# Interface mutations in a minibinder against a Tsi6 domain-containing protein

The target is a Tsi6 domain-containing protein from Gammaproteobacteria.

Target sequence: MTIKQPQFEDIVELLNKAILILDSESLDGSVKDTKKLFNRIKSVDSIIPSHKNDLYSILRMMLESNAYYDSKAGEHLDQAFVPMKEALGESV

Starting binder sequence: SKAEIAQLEENVRRLEEPIEILEEDIASFEAAIARNGPDPDLERKIELDKRSIEKAERKIEDFEEEIEELEEELNN

Structure prediction before any mutation:
């Protein structure tokens, strides 16, 4: 059993906040992809580069579909990049 | 109405953050390429990020045009 990285709680919380907003506003495509990433992260002990790649793909899709402008969920997704990058050791 | 204009102005301001996020992503990939040499996966990610930035910038232009139309309606 390995200990989860300290950034896990921040990432999971921000993704969950985004999911709740997207679900409440019936933005089904965006909520599906965000839930998928949330569940992938919860099933592992460390953040890997593919998690960050998925977060970028979600952001790009929301910008292309206008979902970013229709809800405040985008703010939580934007904020999740900070602990995501920290968990990957990308701050020097 | 003034409320509609205020919401559109907020939408424009909110788009600055994801653009900055994507620009930082591009900068990190360009630094990695400069350090380690060409990498097709990183180059593809740069292109995807650039396309999304262009989409967001065009959306800002659309919002600004809507603001102008609504301001004209208020002044007439």
């Amino acid at each position: 059993m390995t200990i989860k990285q300290p950034q896990f709680e921040d990432i999971v919380e921000l993704l969950n906040k985004a999911i709740l907003i997207l679900d409440s506003e019936s933005l089904d495509g965006s909520v599906k992809d965000t839930k998928k990433l949330f569940n992938r992260i919860k099933s592992v002990d460390s953040i890997i580069p593919s998690h960050k790649n998925d977060l970028y793909s979600i952001l790009r899709m929301m910008l292309e579909s206008n979902a970013y402008y229709d809800s405040k969920a985008g703010e939580h997704l934007d904020q999740a990049f900070v602990p995501m990058k920290e968990a990957l050791g990308e701050s020097v | 109405s003034k409320a509609e204009i205020a919401q559109l102005e907020e939408n424009v301001r909110r788009l600055e953050e994801p653009i900055e996020i994507l620009e930082e992503d591009i900068a990190s990939f360009e630094a990695a390429i400069a350090r380690n040499g060409p990498d097709p996966d990183l180059e593809r990610k740069i292109e995807l990020d650039k396309r999304s930035i262009e989409k967001a910038e065009r959306k800002i232009e659309d919002f600004e045009e809507e603001i102008e139309e609504l301001e004209e309606e208020l002044n007439n």

None of these binders has been made or assayed, so all structures and effects on binding are predictions.

## The surface around target Tyr56 and Arg60

The I21W mutant shows greatly reduced predicted binding relative to the starting design, which serves as the template. Ile21, on helix 1 of the binder, nestles among target Tyr56, Leu59, Asp78 and Phe81. With tryptophan there, the binder cannot be placed reliably on the target. This largely hydrophobic site probably has room for a branched aliphatic side chain but not for an indole ring, and Ile21 is retained.

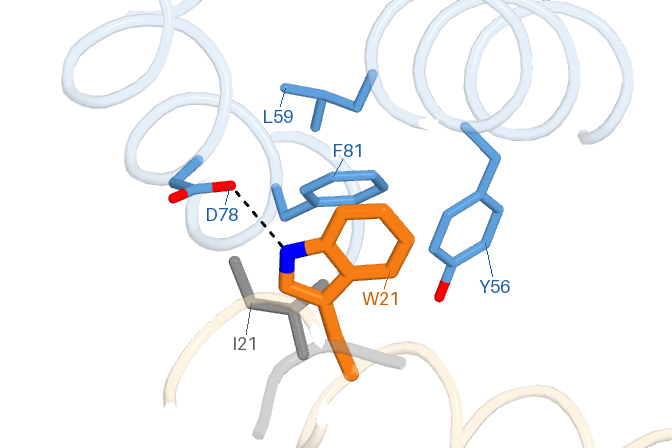
I21W is shown with the old side chain in gray, the new one in orange, and target Tyr56, Leu59, Asp78 and Phe81 in blue. Only one of the repeated predictions is pictured each time, with dashes for its possible hydrogen bonds; the text goes by what most predictions agree on, which may be fewer bonds.

Following D25H, the modelled complex is more stable. Binder residue 25 lies one helical turn beyond Ile21 and rests against target Tyr56 as either aspartate or histidine. Because the partner is the same, the gain may come from the nature of the contact: a mostly neutral imidazole ring can lie against a tyrosine without the cost of stripping water from a carboxylate. This mutant becomes the template.

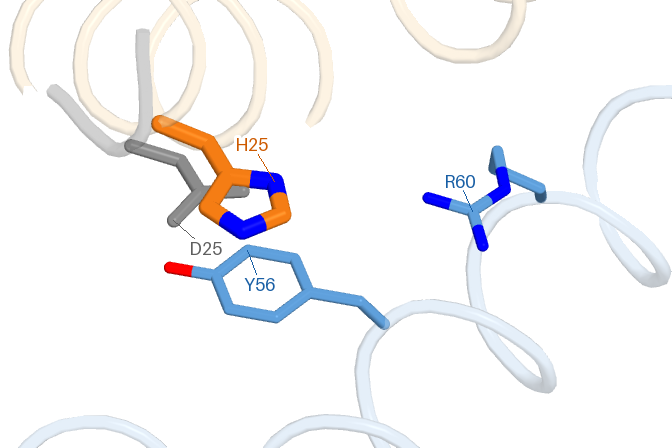
D25H is shown beside target Tyr56 and Arg60.

With D49N, predicted binding is sharply reduced. Asp49, on binder helix 2, forms a salt bridge with target Arg60, whereas the mutant has no well-defined bound arrangement. Asparagine is nearly the same size and shape as aspartate, so the missing negative charge is the likeliest cause. The template keeps Asp49.

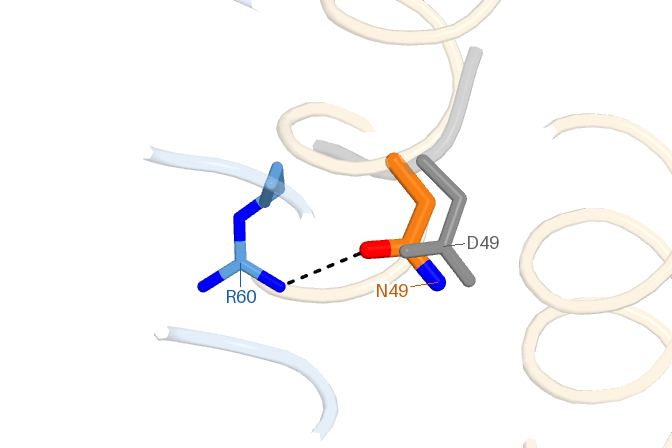
D49N is shown with target Arg60.

Predicted affinity for the L48Q mutant stays about the same. Binder Leu48 leans against target Arg60, and glutamine does likewise. The methylene groups of glutamine may supply enough surface for this contact, which apparently does not need a fully hydrophobic side chain. The mutation is not carried forward.

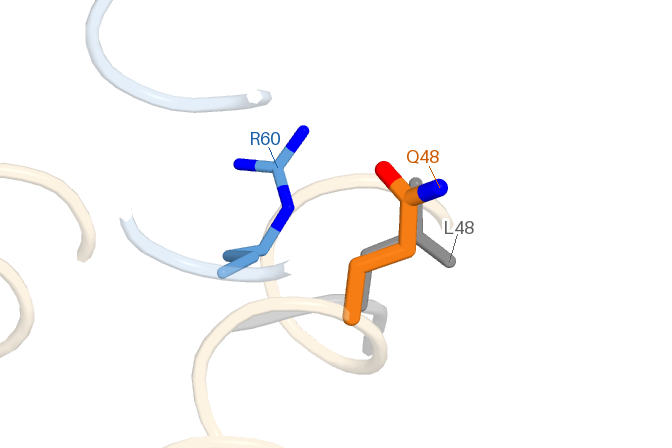
L48Q is shown next to target Arg60.

## The patch from target Leu59 to Tyr69, and outlying binder positions

By the model's reckoning, the A56L mutant is a far weaker binder than the template. Ala56, on binder helix 2, only grazes target Leu63, and with leucine in its place no dependable complex emerges. A light contact need not mean that there is space to fill: the alanine methyl group may occupy a gap too narrow for anything much larger. Ala56 stays.

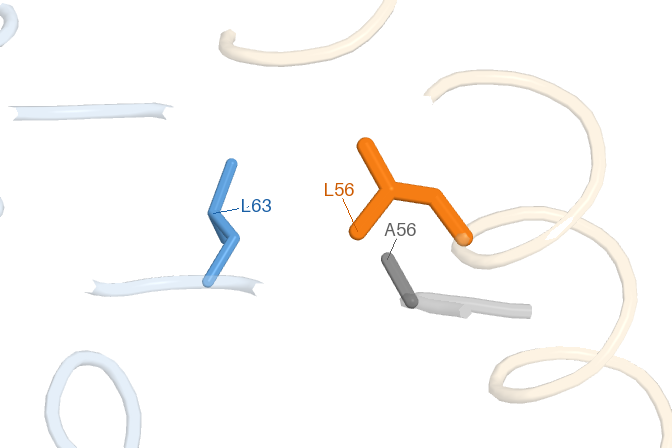
A56L is shown with target Leu63.

For P18M together with R35E, the prediction is that binding is far down. On binder helix 1, Pro18 sits against target Leu59, Leu63 and Tyr68, while Arg35 has no lasting contact with the target. The double mutant does not settle into a credible binding mode and is dropped. Its location makes P18M the more likely cause, although this mutant alone cannot separate it from the charge reversal at position 35.

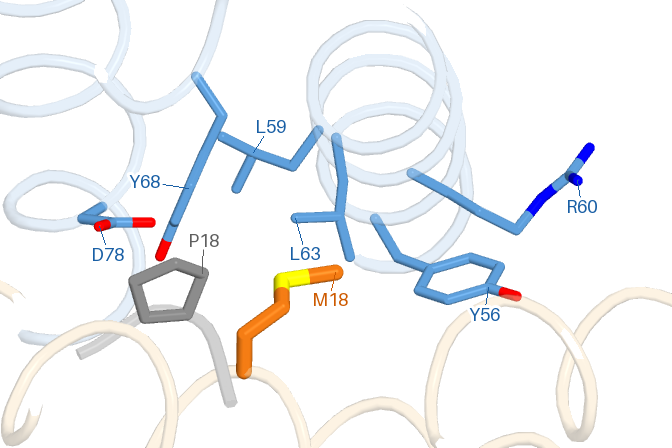
P18M is shown among target residues including Leu59, Leu63 and Tyr68.

The L22I and F63L double mutant shows much poorer binding in the model. On binder helix 1, Leu22 touches target Leu59, whereas isoleucine touches target Tyr56 instead. On helix 2, Phe63 lies against target Tyr69, a contact that leucine does not maintain. Binder His25 and Asp49 gain hydrogen bonds to target Tyr56, and binder Ser52 loses its contact with target Arg60. The new polar contacts apparently do not make up for the disturbed packing. Neither mutation can be singled out, and neither is kept.

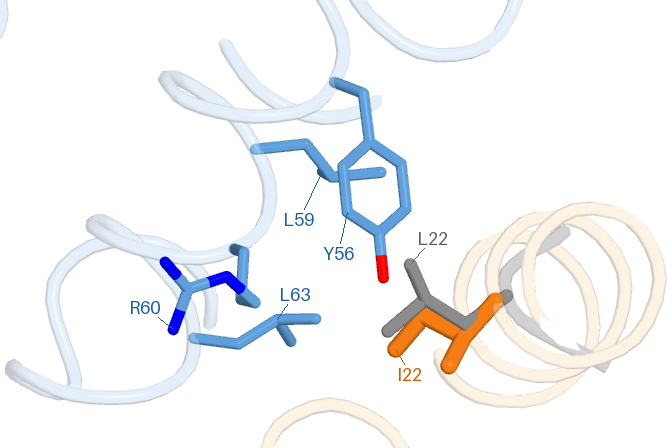
L22I is shown with target Tyr56, Leu59, Arg60 and Leu63.

Following E9K, the computed complex is about as stable as before. Residue 9, early in binder helix 1, makes no persistent contact with the target as either glutamate or lysine. That probably explains why even a reversal of charge is tolerated. The template is unchanged.

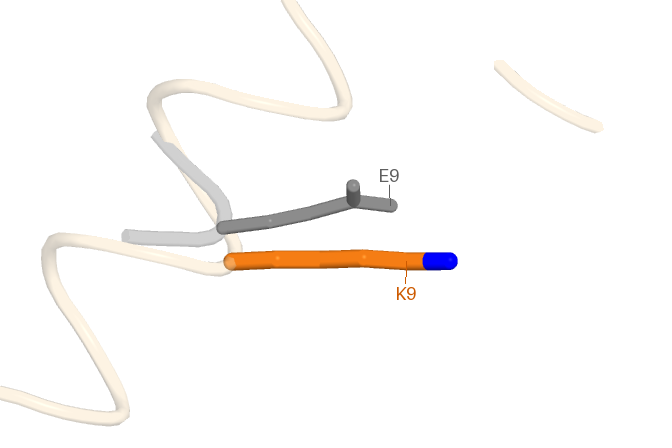
E9K is shown with no target residue near enough to be drawn.

With P18M alone, predicted binding is severely reduced. The contacts of binder Pro18 with target Leu59, Leu63 and Tyr68 give way to an uncertain placement of the whole binder, so this mutation is damaging even without R35E. Proline is usually avoided within a helix, but here its compact ring may fit the hydrophobic patch in a way that the longer methionine cannot. It may also give the helix a useful bend. Pro18 is retained.

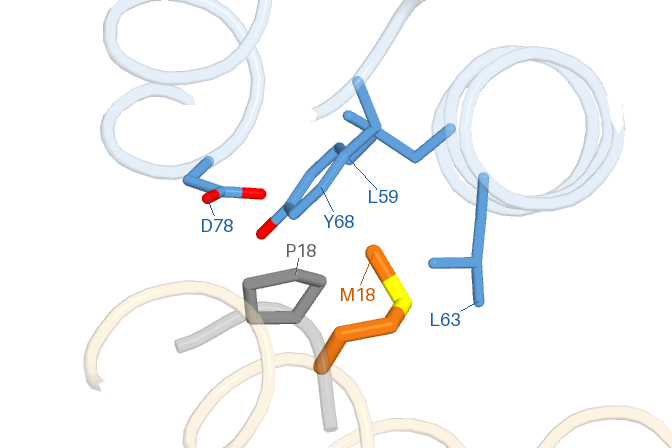
P18M is shown with target Leu59, Leu63, Tyr68 and Asp78.

Predicted affinity for the mutant combining L22P and F63Y drops steeply. In the template, Leu22 meets target Leu59 and Phe63 meets target Tyr69, but the mutant yields no trustworthy bound structure. Proline at 22 removes much of a hydrophobic side chain and could distort helix 1, while the added hydroxyl at 63 might be hard to accommodate. Their effects cannot be separated, and both are discarded.

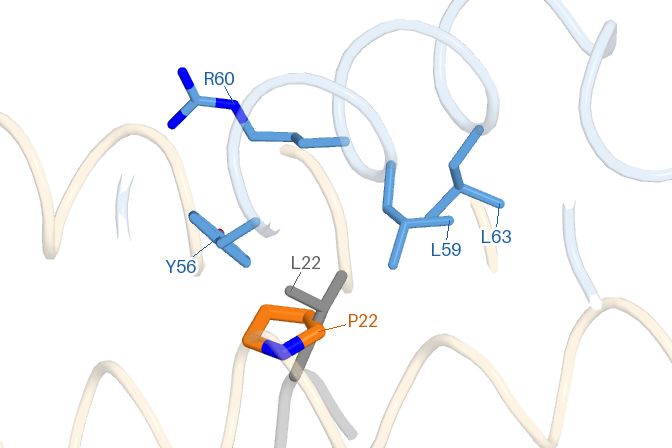
L22P is shown near target Tyr56, Leu59, Arg60 and Leu63.

## Contacts around target Glu64 and Tyr68

The model rates the K45L and K55I double mutant a stronger binder than the template. Both positions are on binder helix 2. Lys45 has no regular partner on the target, whereas Leu45 brushes target Arg60, and residue 55 lies against target Glu64 before and after the change. Elsewhere, binder Arg14 and Lys59 gain hydrogen bonds to the backbone of target Tyr69 and Ser65, respectively.

Replacing flexible lysines with hydrophobic residues may seat the helix better, and removing a positive charge near target Arg60 may also help. The gain belongs to the pair, since neither mutation is examined alone, and both enter the template.

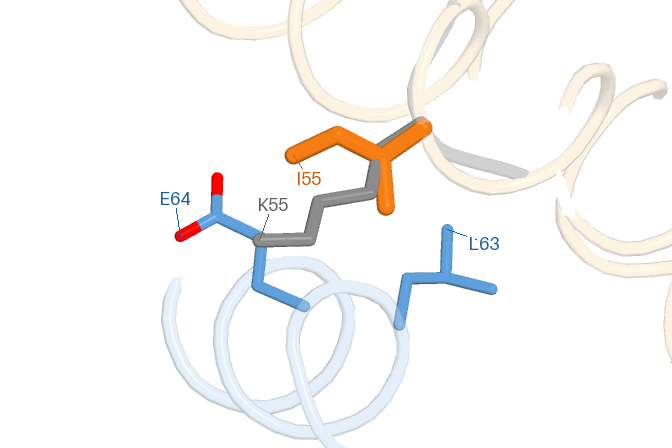
K55I is shown with target Leu63 and Glu64.

For P18V with L22F, computed binding is down by a wide margin. Binder Val18 keeps the contact with target Tyr68 but loses those that proline makes with Leu59 and Leu63. Binder Leu22, which in this template touches target Leu59 and Arg60, becomes a phenylalanine touching Tyr56 and Arg60. Neither mutated position now reaches target Leu59.

The changes spread along helix 1. Binder Arg14 moves its hydrogen bond from the backbone of target Tyr69 to that of Tyr68 and is no longer close to the like-charged target Lys72. The backbone of binder Ile21 gains a hydrogen bond to target Tyr56, binder His25 gains one to target Asn53, and binder Glu17 parts from target Asp78. This pattern suggests a helix shifted from its hydrophobic seat, by either mutation or both. The pair is not adopted.

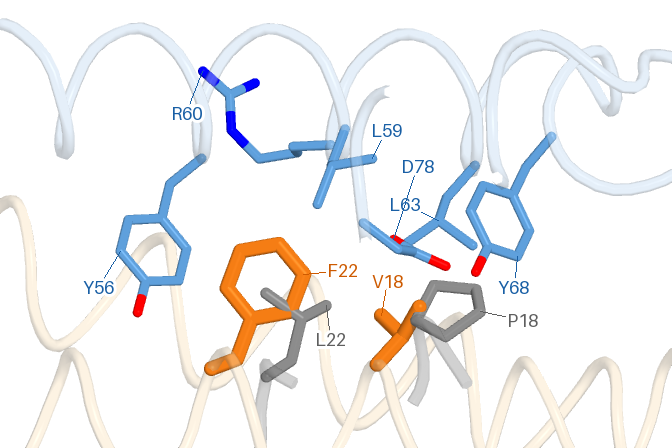
P18V and L22F are shown with target Tyr56, Leu59, Arg60, Leu63, Tyr68 and Asp78.

The mutant carrying P18W and I55Y shows a large loss of predicted binding. Binder Pro18 normally fits against target Leu59, Leu63 and Tyr68, and binder Ile55 against target Glu64. With aromatic residues at both positions, the binder finds no convincing position on the target. Poor tolerance of tryptophan would agree with the other Pro18 replacements, though Tyr55 may contribute. The template stays as it is.

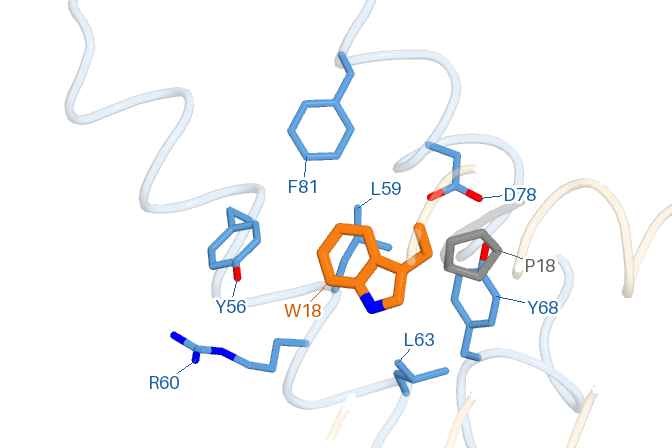
P18W is shown among target residues including Leu59, Leu63, Tyr68 and Phe81.

## The binder periphery and contacts with target Tyr56, Leu59 and Tyr69

Following F29L, the complex is predicted to be more stable. Residue 29, on binder helix 1, has no sustained contact with the target as either phenylalanine or leucine, so the contacts do not explain the gain. An indirect effect on how the binder's helices fit together is possible. F29L joins the template.

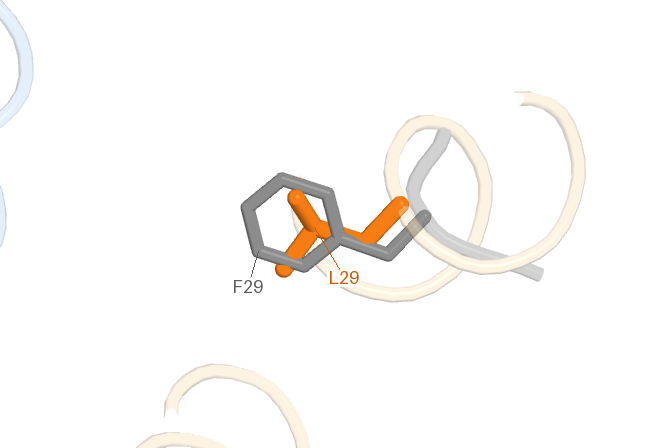
F29L is shown with no target residue close enough to appear.

With E54A, modelled binding is essentially unaltered. Neither glutamate nor alanine at this position on binder helix 2 engages the target consistently, and the lost carboxylate seems to matter little to the interface. Glu54 is kept.

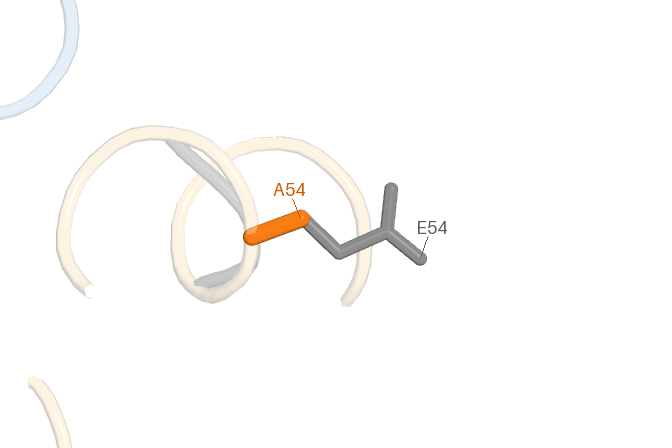
E54A is shown with no target residue in drawing range.

Predicted affinity for the H25M mutant goes down. Methionine at binder position 25 still touches target Tyr56, and binder Lys59 gains a hydrogen bond to target Asn66. Histidine is thus favored over both aspartate and methionine, which suggests that its flat, polar ring offers something beyond the absence of negative charge. His25 remains in the template.

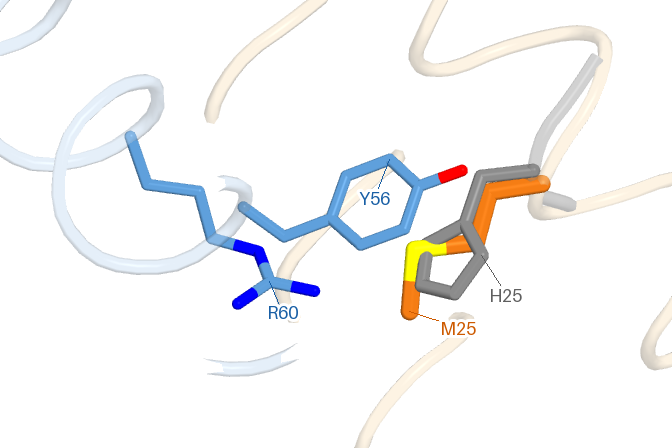
H25M is shown beside target Tyr56 and Arg60.

By the model's estimate, the L22A mutant binds far more weakly than the template. Binder Leu22 contacts target Leu59, and shortening it to alanine leaves the bound arrangement unresolved. A methyl group probably cannot reach across to the target, leaving a gap among the hydrophobic contacts. This single mutation indicates that Leu22 matters in its own right, which the earlier double mutants could not establish. Leucine is retained.

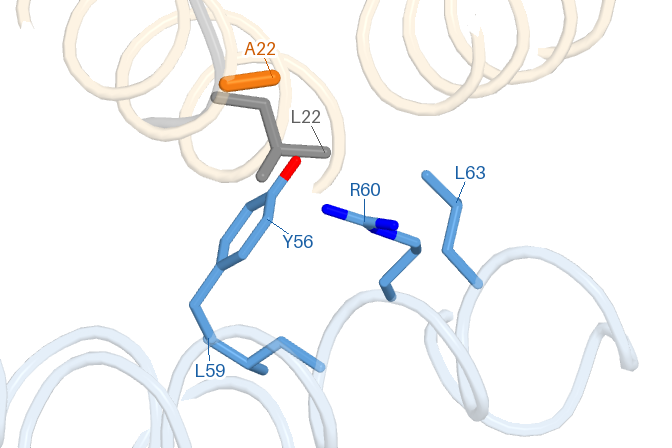
L22A is shown with target Tyr56, Leu59, Arg60 and Leu63.

For K59R, expected binding is roughly flat. Lys59, on binder helix 2, donates hydrogen bonds to the backbone of target Leu63 and Ser65 and lies along Tyr69. Arginine keeps the Leu63 and Tyr69 contacts, exchanges the Ser65 backbone for that of Glu64, and both touches and hydrogen-bonds to target Asn66. Binder Arg14 also gains a salt bridge with target Glu75. The added polar contacts bring no clear benefit, perhaps because they largely replace interactions with water, and Lys59 stays.

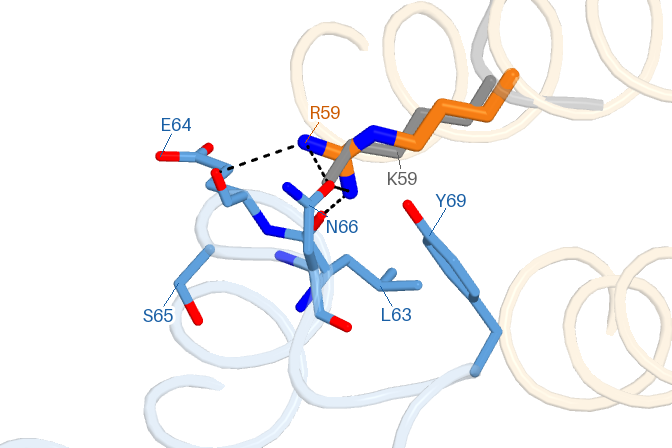
K59R is shown with target Leu63, Glu64, Ser65, Asn66 and Tyr69.

## The whole interface

The best design carries D25H, F29L, K45L and K55I. It is predicted to bind far better than the starting design, and its interface is modelled with confidence.

Final binder sequence: SKAEIAQLEENVRRLEEPIEILEEHIASLEAAIARNGPDPDLERLIELDKRSIEIAERKIEDFEEEIEELEEELNN

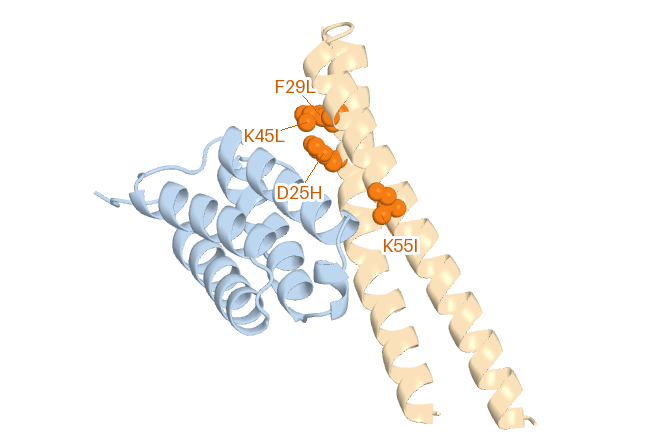
The final complex is shown with the target in pale blue, the binder in pale orange, and side chains that differ from the starting design as orange spheres.

The predictions favor a closely fitted hydrophobic center, with binder Pro18, Ile21 and Leu22 covering the surface formed by target Tyr56, Leu59, Leu63, Tyr68 and Phe81. Size and shape appear to count as much as hydrophobicity, with a compact ring preferred at 18 and medium-sized aliphatic side chains at 21 and 22. Histidine is the best of the residues tried at binder position 25, against target Tyr56. Binder Leu15 and Phe63 cover target Tyr69, although neither is probed alone.

Around this center, the predictions favor a negative charge at binder position 49, opposite target Arg60. They also favor the aliphatic pair Leu45 and Ile55 over lysines, and leucine over phenylalanine at position 29, outside the direct contacts. Either lysine or arginine at 59 can bond to the target backbone. In the final model, binder Arg14 also bonds to the backbone, and binder Arg13 and Glu24 form salt bridges with target Glu75 and Lys85, respectively, but no mutant tests these residues.

The changes to avoid, according to the predictions, are replacing Pro18, adding substantial bulk at 21 or 56, shortening Leu22 and neutralizing Asp49. Binder positions 9, 48 and 54 tolerate the substitutions tried, with little change in predicted binding.